Client: The target is a CGGC domain-containing protein from Eubacteriales.

Target sequence: MKIAIVNCLKANGVCTGAACLEAMNRRTKSFAAYEDRDVQLCAFMRCSGCGNMVETDEGMAEKMERLLSMKPDAVHFGKCTEKDGQLCETLRSLKEKLERAGISIVMGTH

Starting nanobody, numbered sequentially along the chain: QVKLQQSGGGLVQPGGSLRLSCAASESISSFIGTGWYRQAPGNQRELVATITRSGIIIYADSVKGRFTISRDNAKNTVYLQMNNLEPGDTAVYYCNLRRFDEYDRRIPYWGQGTQVTVSS

Here is the predicted structure of the unmutated complex.
């Protein structure tokens, strides 16, 4: 089982990623479906910043291409990617493109 | 080693057109992105256009609607069609291909550069 985690760049000032990694390592929260499976984390990425959409920002587009090349089975979006319970606009296009590539999207990591 | 051979360019009058080509020594589908950059004297190199492996195209605002990036995977060649050229488009144009190595380092490969001059 190959997975990736996507987080918000704004959280980078205080977030170490520890809660996401702990949930993954312990198979809790959104990772509970992987109980009794070998899981490989192939990517842990931040977005390129608010407003830097896949369609218009070279860095964000390159992050998406790198993520696609890893061929994950699923991508988990951390709680920090949500605003008022909704995925932030910057990552919406990324999520859509990953879905069109046949990748499962799981909202929330912990 | 990836080698890039650029062709096209030259002197053109305002409103004219040019087509730049960049042929790679290996498959361009192995790169995560291909594109064109330019550098005018006294300025930093800037993005003109890029096309990603999955087909996302990004243009600099200054060339949008006038320039078209394309690629031919069978010929391992990236193109830049430049229409309605302006004196401000005068620069050395570089093609660029990039990919990640086994250590996850972003490795860019640059062409030799081609001069485009738009006479006023």

Consultant: The structures and binding outcomes discussed here are all computed, not measured.

Client: If the first trial changes the binder's isoleucine 32 to tyrosine and glycine 33 to methionine, should we expect improvement?

Consultant: Yes, improvement is expected. In CDR1, Ile32 only rests against target Glu62, whereas Tyr32 hydrogen-bonds to it and reaches Glu65. Met33 adds packing on target Glu58 and Glu62 where glycine has no steady contact, although binder Thr50 leaves Glu58. The pair probably covers this acidic helix more fully, and both mutations enter the parent sequence.

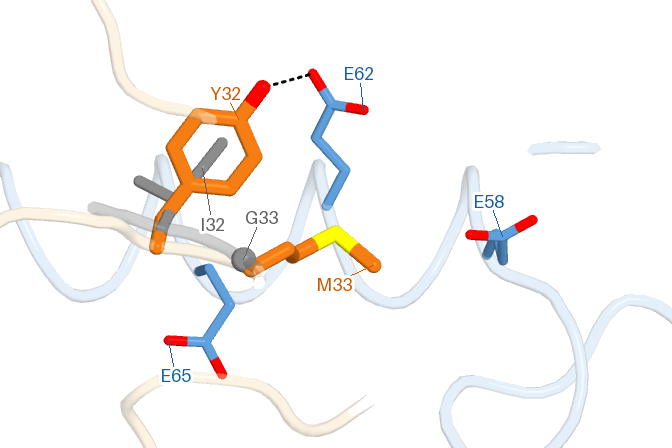
Isoleucine 32 to tyrosine and glycine 33 to methionine, with old side chains gray, new ones orange, and target Glu58, Glu62 and Glu65 blue. Throughout, dashed lines are the polar contacts of just the one model drawn; the description keeps to bonds found in a majority of the models.

Client: Does isoleucine 57 to asparagine make it bind better?

Consultant: No, predicted binding stays about the same. Either residue at this CDR2 position only grazes target Glu55. Binder Tyr32 trades target Glu62 for Ser69, and Met33 picks up Ala61, with no net benefit. The parent sequence keeps Ile57.

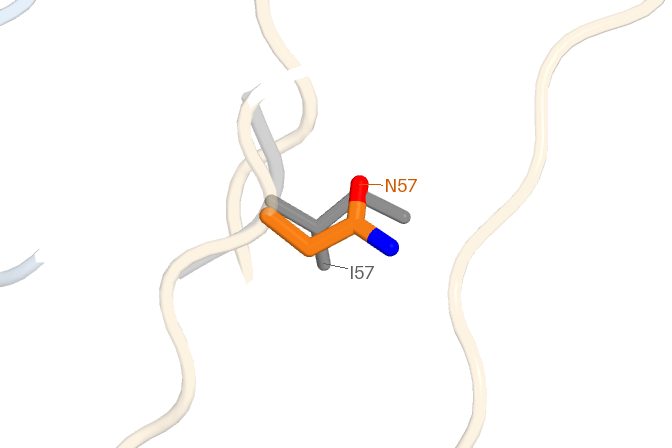
Isoleucine 57 to asparagine, with no target residue close enough to draw.

Client: Briefly, arginine 98 to lysine and binding?

Consultant: No real effect is predicted. In CDR3, Arg98 forms a salt bridge with target Glu58, which lysine hardly reaches. Keeping a positive charge near the acidic patch may be enough. Arg98 stays.

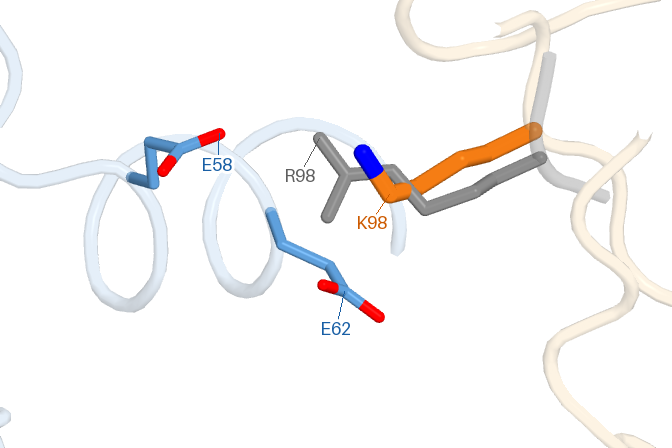
Arginine 98 to lysine, beside target Glu58 and Glu62.

Client: Would you expect methionine 33 to tyrosine with arginine 106 to phenylalanine to destabilise the complex?

Consultant: Yes, it is likely destabilised severely, and no reliable binding arrangement emerges. In the parent, Met33 lies against target Glu58 and Glu62, and Arg106 in CDR3 pairs with Glu62. A rigid ring may fit poorly at 33, and phenylalanine cannot form a salt bridge. Either could be responsible, and neither is kept.

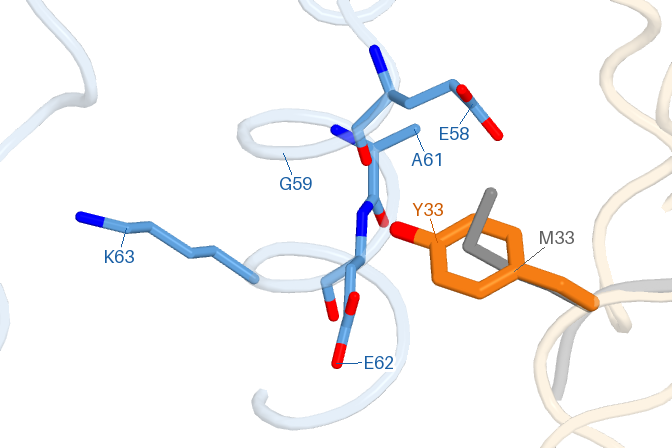
Methionine 33 to tyrosine, overlaid on the parent's pose, with target Glu58, Ala61 and Glu62 among the residues drawn.

Client: If we introduce aspartate 104 to lysine, should the binder improve?

Consultant: Yes, improvement is expected. Asp104 in CDR3 gives up a salt bridge with target Arg66, but Lys104 makes a backbone hydrogen bond to that residue and packs on Met70. Binder Tyr32, Arg98 and Phe100 also gain contact with target Arg66, Glu62 and Ser69, respectively. A longer side chain and a more positive loop may suit this largely acidic site. Lys104 joins the parent sequence.

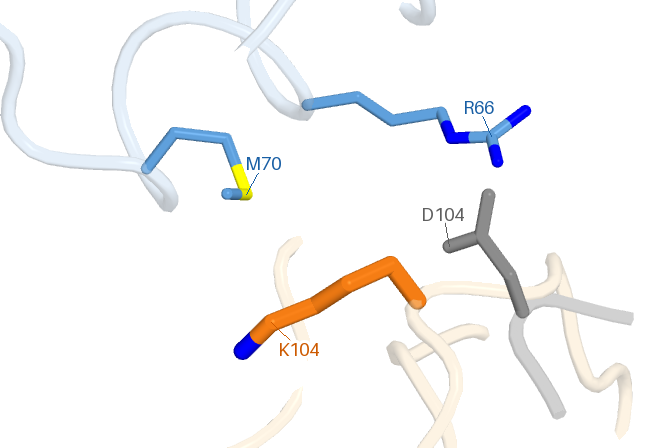
Aspartate 104 to lysine, with target Arg66 and Met70.

Client: Does tyrosine 32 to asparagine with arginine 106 to lysine strengthen binding?

Consultant: No, it is predicted to bind worse. Tyr32 spans target Glu62, Glu65 and Arg66, while Asn32 merely brushes Glu65. Lys106 preserves the salt bridge to Glu62, but binder Arg98 loses its own. Despite new contacts from binder Thr50 and Phe100, the weaker hold around Glu62 may explain the decline. Both mutations are dropped.

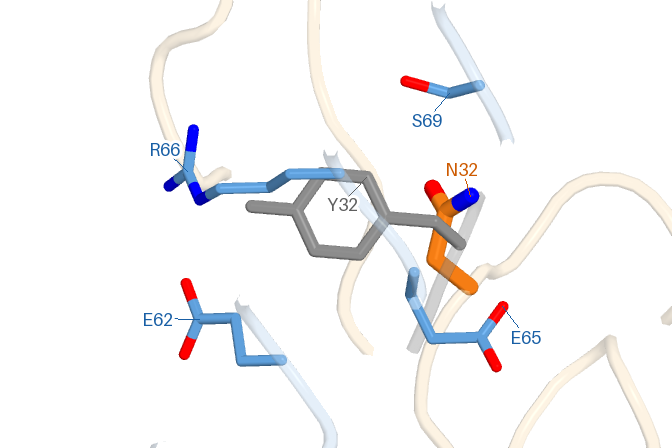
Tyrosine 32 to asparagine, near target Glu62, Glu65, Arg66 and Ser69.

Client: What about serine 54 to lysine?

Consultant: It greatly impairs predicted binding, leaving no convincing model of the complex. Ser54 in CDR2 hydrogen-bonds to target Glu65 through both backbone and side chain. Lysine offers a complementary charge, but is probably too long to reproduce that close fit. Ser54 stays.

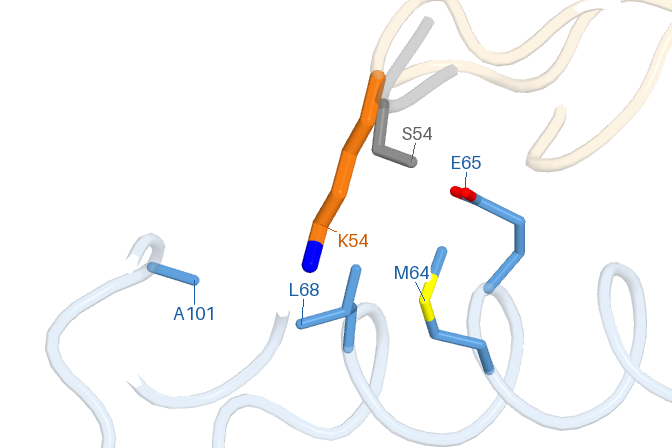
Serine 54 to lysine, overlaid on the parent's pose, with target Met64, Glu65, Leu68 and Ala101.

Client: Would arginine 98 to glutamine with lysine 104 to arginine destabilise the complex?

Consultant: Yes, severe destabilisation is likely, with no dependable placement of the binder. In this parent, Arg98 bridges target Glu58 and Glu62, and Lys104 contacts Arg66 and Met70. Glutamine removes a charge while arginine conserves one, so I suspect position 98, though this trial cannot separate them. The parent sequence is unchanged.

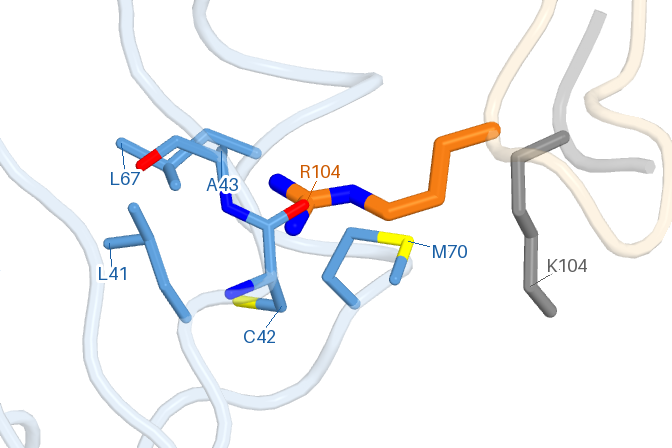
Lysine 104 to arginine, overlaid on the parent's pose, with target Leu67 and Met70 among the residues drawn.

Client: Should we expect improvement from arginine 53 to tyrosine with isoleucine 56 to serine?

Consultant: No, expect a steep decline. In CDR2, both arginine and tyrosine at 53 touch the target only lightly. Ile56 packs against target Lys97, whereas Ser56 scarcely reaches it or Met64, and binder Arg98 loses packing on Glu62. Losing hydrophobic bulk, positive charge or both could account for it. Neither mutation is kept.

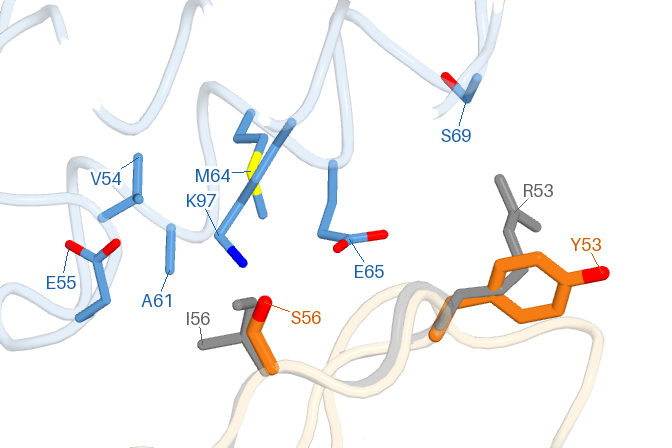
Arginine 53 to tyrosine and isoleucine 56 to serine, with target Met64, Glu65, Ser69 and Lys97 among the residues drawn.

Client: Does tyrosine 32 to asparagine with lysine 104 to arginine improve binding?

Consultant: No, predicted binding is about level. Asn32 gives up target Glu62 and Arg66 but hydrogen-bonds to the backbone of Glu65, and Arg104 reproduces the lysine's contacts with Arg66 and Met70. Both mutations are thus tolerated here, which casts suspicion on their earlier partners, Lys106 and Gln98, without proving the case. The parent sequence stands.

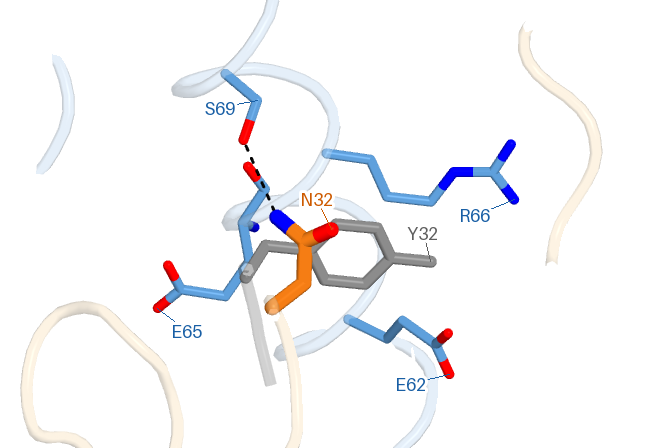
Tyrosine 32 to asparagine, shown with target Glu62, Glu65, Arg66 and Ser69.

Client: Briefly, arginine 98 to glycine?

Consultant: Predicted binding is badly impaired, and no trustworthy complex appears. Glycine removes the side chain that pairs with target Glu58 and Glu62, and may loosen the loop. Since lysine is tolerated, positive charge here looks important. Arg98 remains.

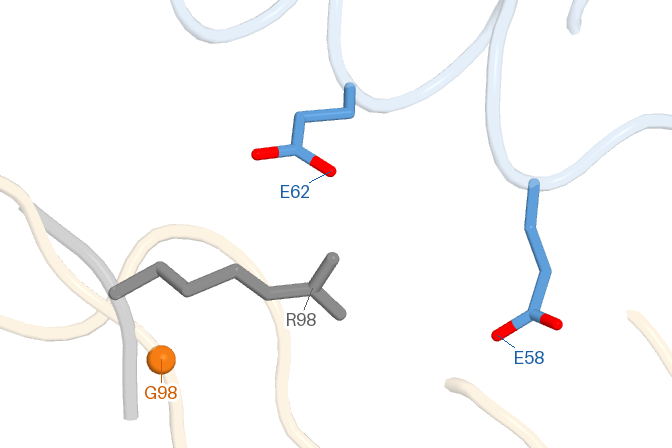
Arginine 98 to glycine, beside target Glu58 and Glu62.

Client: Would you expect methionine 33 to glutamate with isoleucine 58 to tyrosine to destabilise the complex?

Consultant: Yes, probably severely, as the binder finds no credible position. Glutamate would bring negative charge to where Met33 meets target Glu58 and Glu62. Tyrosine may also fit poorly where Ile58, in CDR2, lies along the target loop of Glu55, Thr56 and Asp57. Both are discarded.

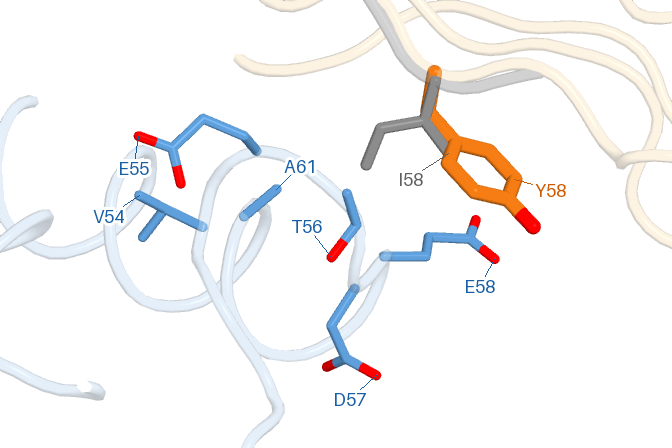
Isoleucine 58 to tyrosine, overlaid on the parent's pose, with target Val54 through Glu58 and Ala61.

Client: If we introduce arginine 53 to lysine and isoleucine 58 to valine, should it improve?

Consultant: No, expect a large decline, with no reliable docking. Arg53 only skims target Glu65 and Ser69, and valine trims a single carbon from the side chain lying on the Glu55 to Asp57 loop. That packing may be sensitive, but the contacts do not explain so large a loss. Neither mutation is kept.

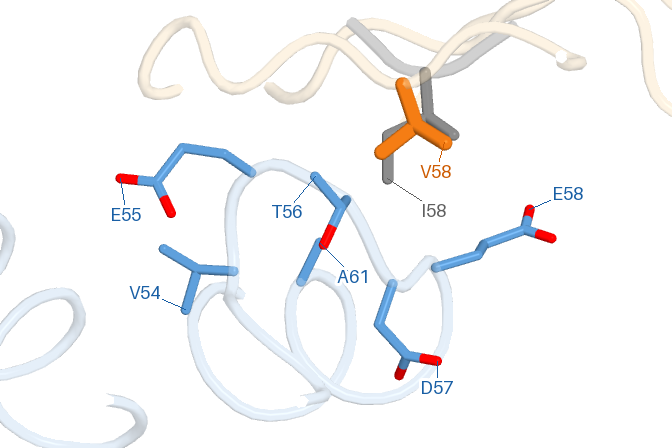
Isoleucine 58 to valine, with target Val54 through Glu58 and Ala61.

Client: Does isoleucine 57 to valine with phenylalanine 100 to leucine make it bind better?

Consultant: Yes, predicted binding goes up. Val57 remains marginal to target Glu55. In CDR3, Leu100 keeps the phenylalanine's packing on target Arg66 but lets go of Ser69, and binder Lys104 loses its backbone hydrogen bond. These contacts do not account for the gain, and neither mutation can be credited alone. Both enter the parent sequence.

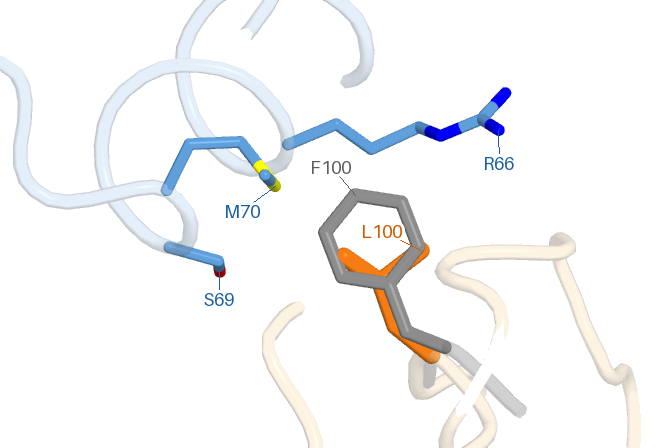
Phenylalanine 100 to leucine, with target Arg66, Ser69 and Met70.

Client: And tyrosine 32 to proline with valine 57 to isoleucine?

Consultant: That sharply impairs predicted binding, and the model cannot place the binder with confidence. Ile57 is present in earlier parents, so proline is the likelier cause. It cannot replace the tyrosine's hydrogen bond to target Glu62 and may distort CDR1. Tyr32 and Val57 stay.

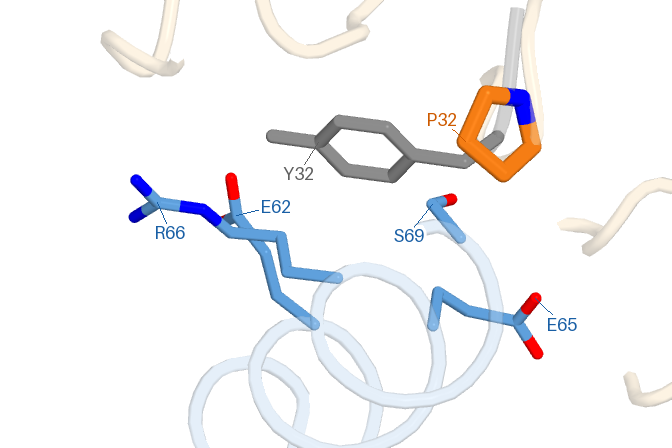
Tyrosine 32 to proline, overlaid on the parent's pose, with target Glu62, Glu65, Arg66 and Ser69.

Client: Would isoleucine 56 to valine with isoleucine 58 to tyrosine destabilise the complex?

Consultant: Yes, it is likely much less stable. Ile56 now contacts target Val54, Glu55, Met64 and Lys97, but valine retains only Val54. Tyr58 just grazes target Thr56 instead of lying along the loop, and framework Tyr37 loses packing on target Glu58. The two isoleucines appear to provide a close fit that this pair cannot, so both remain.

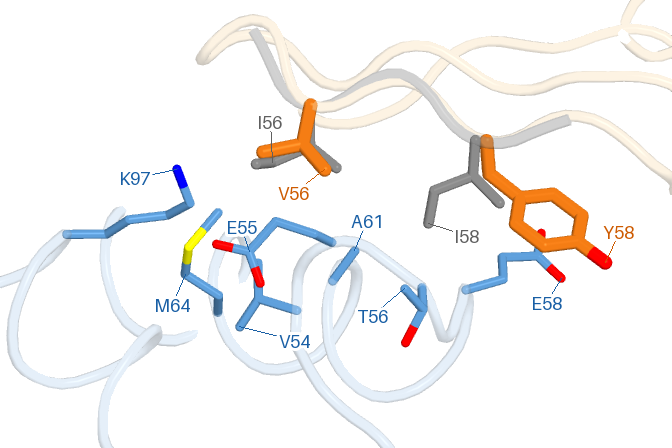
Isoleucine 56 to valine and isoleucine 58 to tyrosine, with target Val54, Glu55, Thr56, Met64 and Lys97 among the residues drawn.

Client: Should tyrosine 32 to glutamate with threonine 52 to arginine improve the binder?

Consultant: No, expect a major decline, with no convincing bound arrangement. Glu32 would face target Glu62 and Glu65, inviting repulsion. Thr52 in CDR2 hydrogen-bonds to and packs against Glu65, where arginine may be too large despite its charge. Neither is adopted.

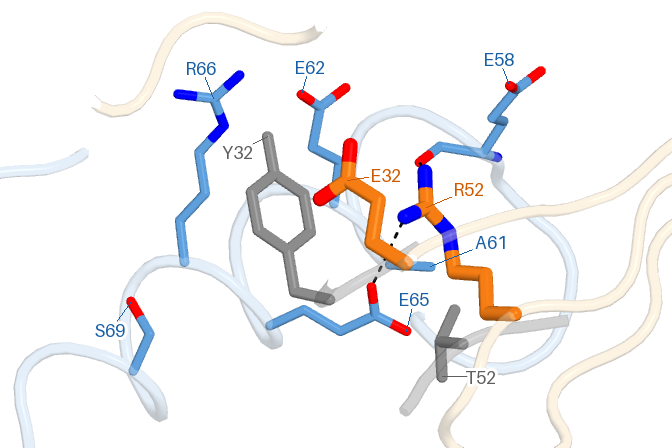
Tyrosine 32 to glutamate and threonine 52 to arginine, with target Glu62, Glu65 and Arg66 among the residues drawn.

Client: Does isoleucine 56 to tyrosine with leucine 100 to tryptophan help binding?

Consultant: No, it is predicted to bind far worse. Tyr56 keeps most of the isoleucine's partners, and Trp100 extends from target Arg66 to Glu65 and Ser69. However, binder Tyr32 loses Glu65 and Arg66, and Arg53 loses a hydrogen bond to Ser69. The larger rings may displace useful neighbours even while making contacts themselves. The parent sequence is retained.

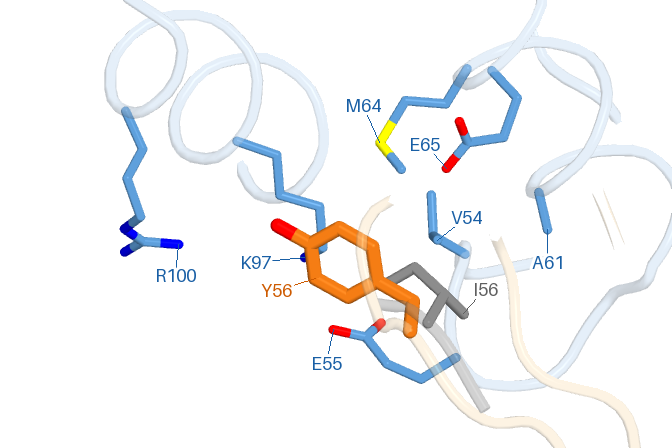
Isoleucine 56 to tyrosine, with target Val54, Glu55, Met64 and Lys97 among the residues drawn.

Client: Briefly, threonine 52 to tyrosine with arginine 98 to histidine?

Consultant: Predicted binding is heavily impaired, and no reliable complex emerges. Tyrosine probably crowds the spot where Thr52 meets target Glu65, while histidine, shorter and mostly neutral, is a poor substitute for Arg98 at Glu58 and Glu62. Either could suffice, and both are dropped.

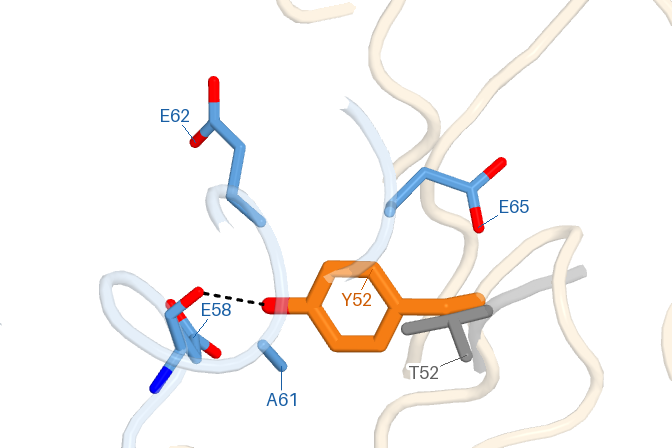
Threonine 52 to tyrosine, with target Glu58, Ala61, Glu62 and Glu65.

Client: Which design comes out best, then?

Consultant: The one carrying Tyr32, Met33, Val57, Leu100 and Lys104. It is predicted to bind far better than the starting nanobody, although its modelled interface is only moderately certain.

Its sequence is: QVKLQQSGGGLVQPGGSLRLSCAASESISSFYMTGWYRQAPGNQRELVATITRSGIVIYADSVKGRFTISRDNAKNTVYLQMNNLEPGDTAVYYCNLRRLDEYKRRIPYWGQGTQVTVSS

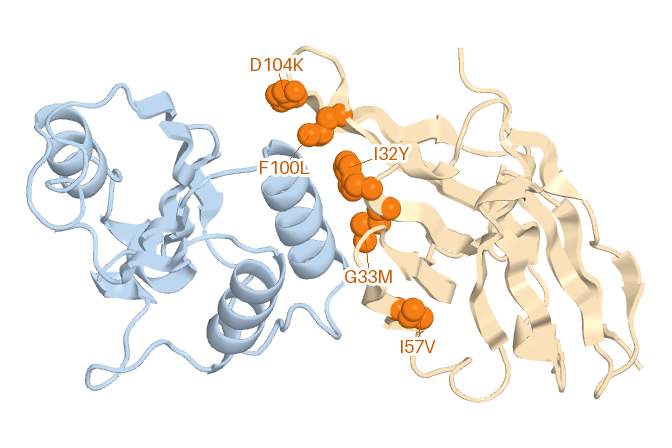
The final complex, with the target pale blue, the binder pale orange and side chains that differ from the start as orange spheres.

Client: What does this target want from a binder?

Consultant: The predictions favor close coverage of the target's acidic helix at Glu58, Glu62 and Glu65. On the binder, that means positive charge at 98, arginine at 106, and the Tyr32 and Met33 pair, supported by framework Tyr37 and Leu47 against Glu58. Small hydroxyl side chains at 52 and 54 hold Glu65.

To one side, they favor isoleucines at binder positions 56 and 58, covering the target's Val54 to Asp57 loop, Met64 and Lys97. To the other, they favor leucine at 100 against target Arg66 and a long, basic side chain at 104 against Met70. Position 57 appears tolerant.

They argue against removing the charge at 98 or putting lysine at 54. With less certainty, since the evidence comes from paired mutations, they also disfavor acidic residues at 32 or 33, proline at 32, bulk at 52, and resizing either isoleucine.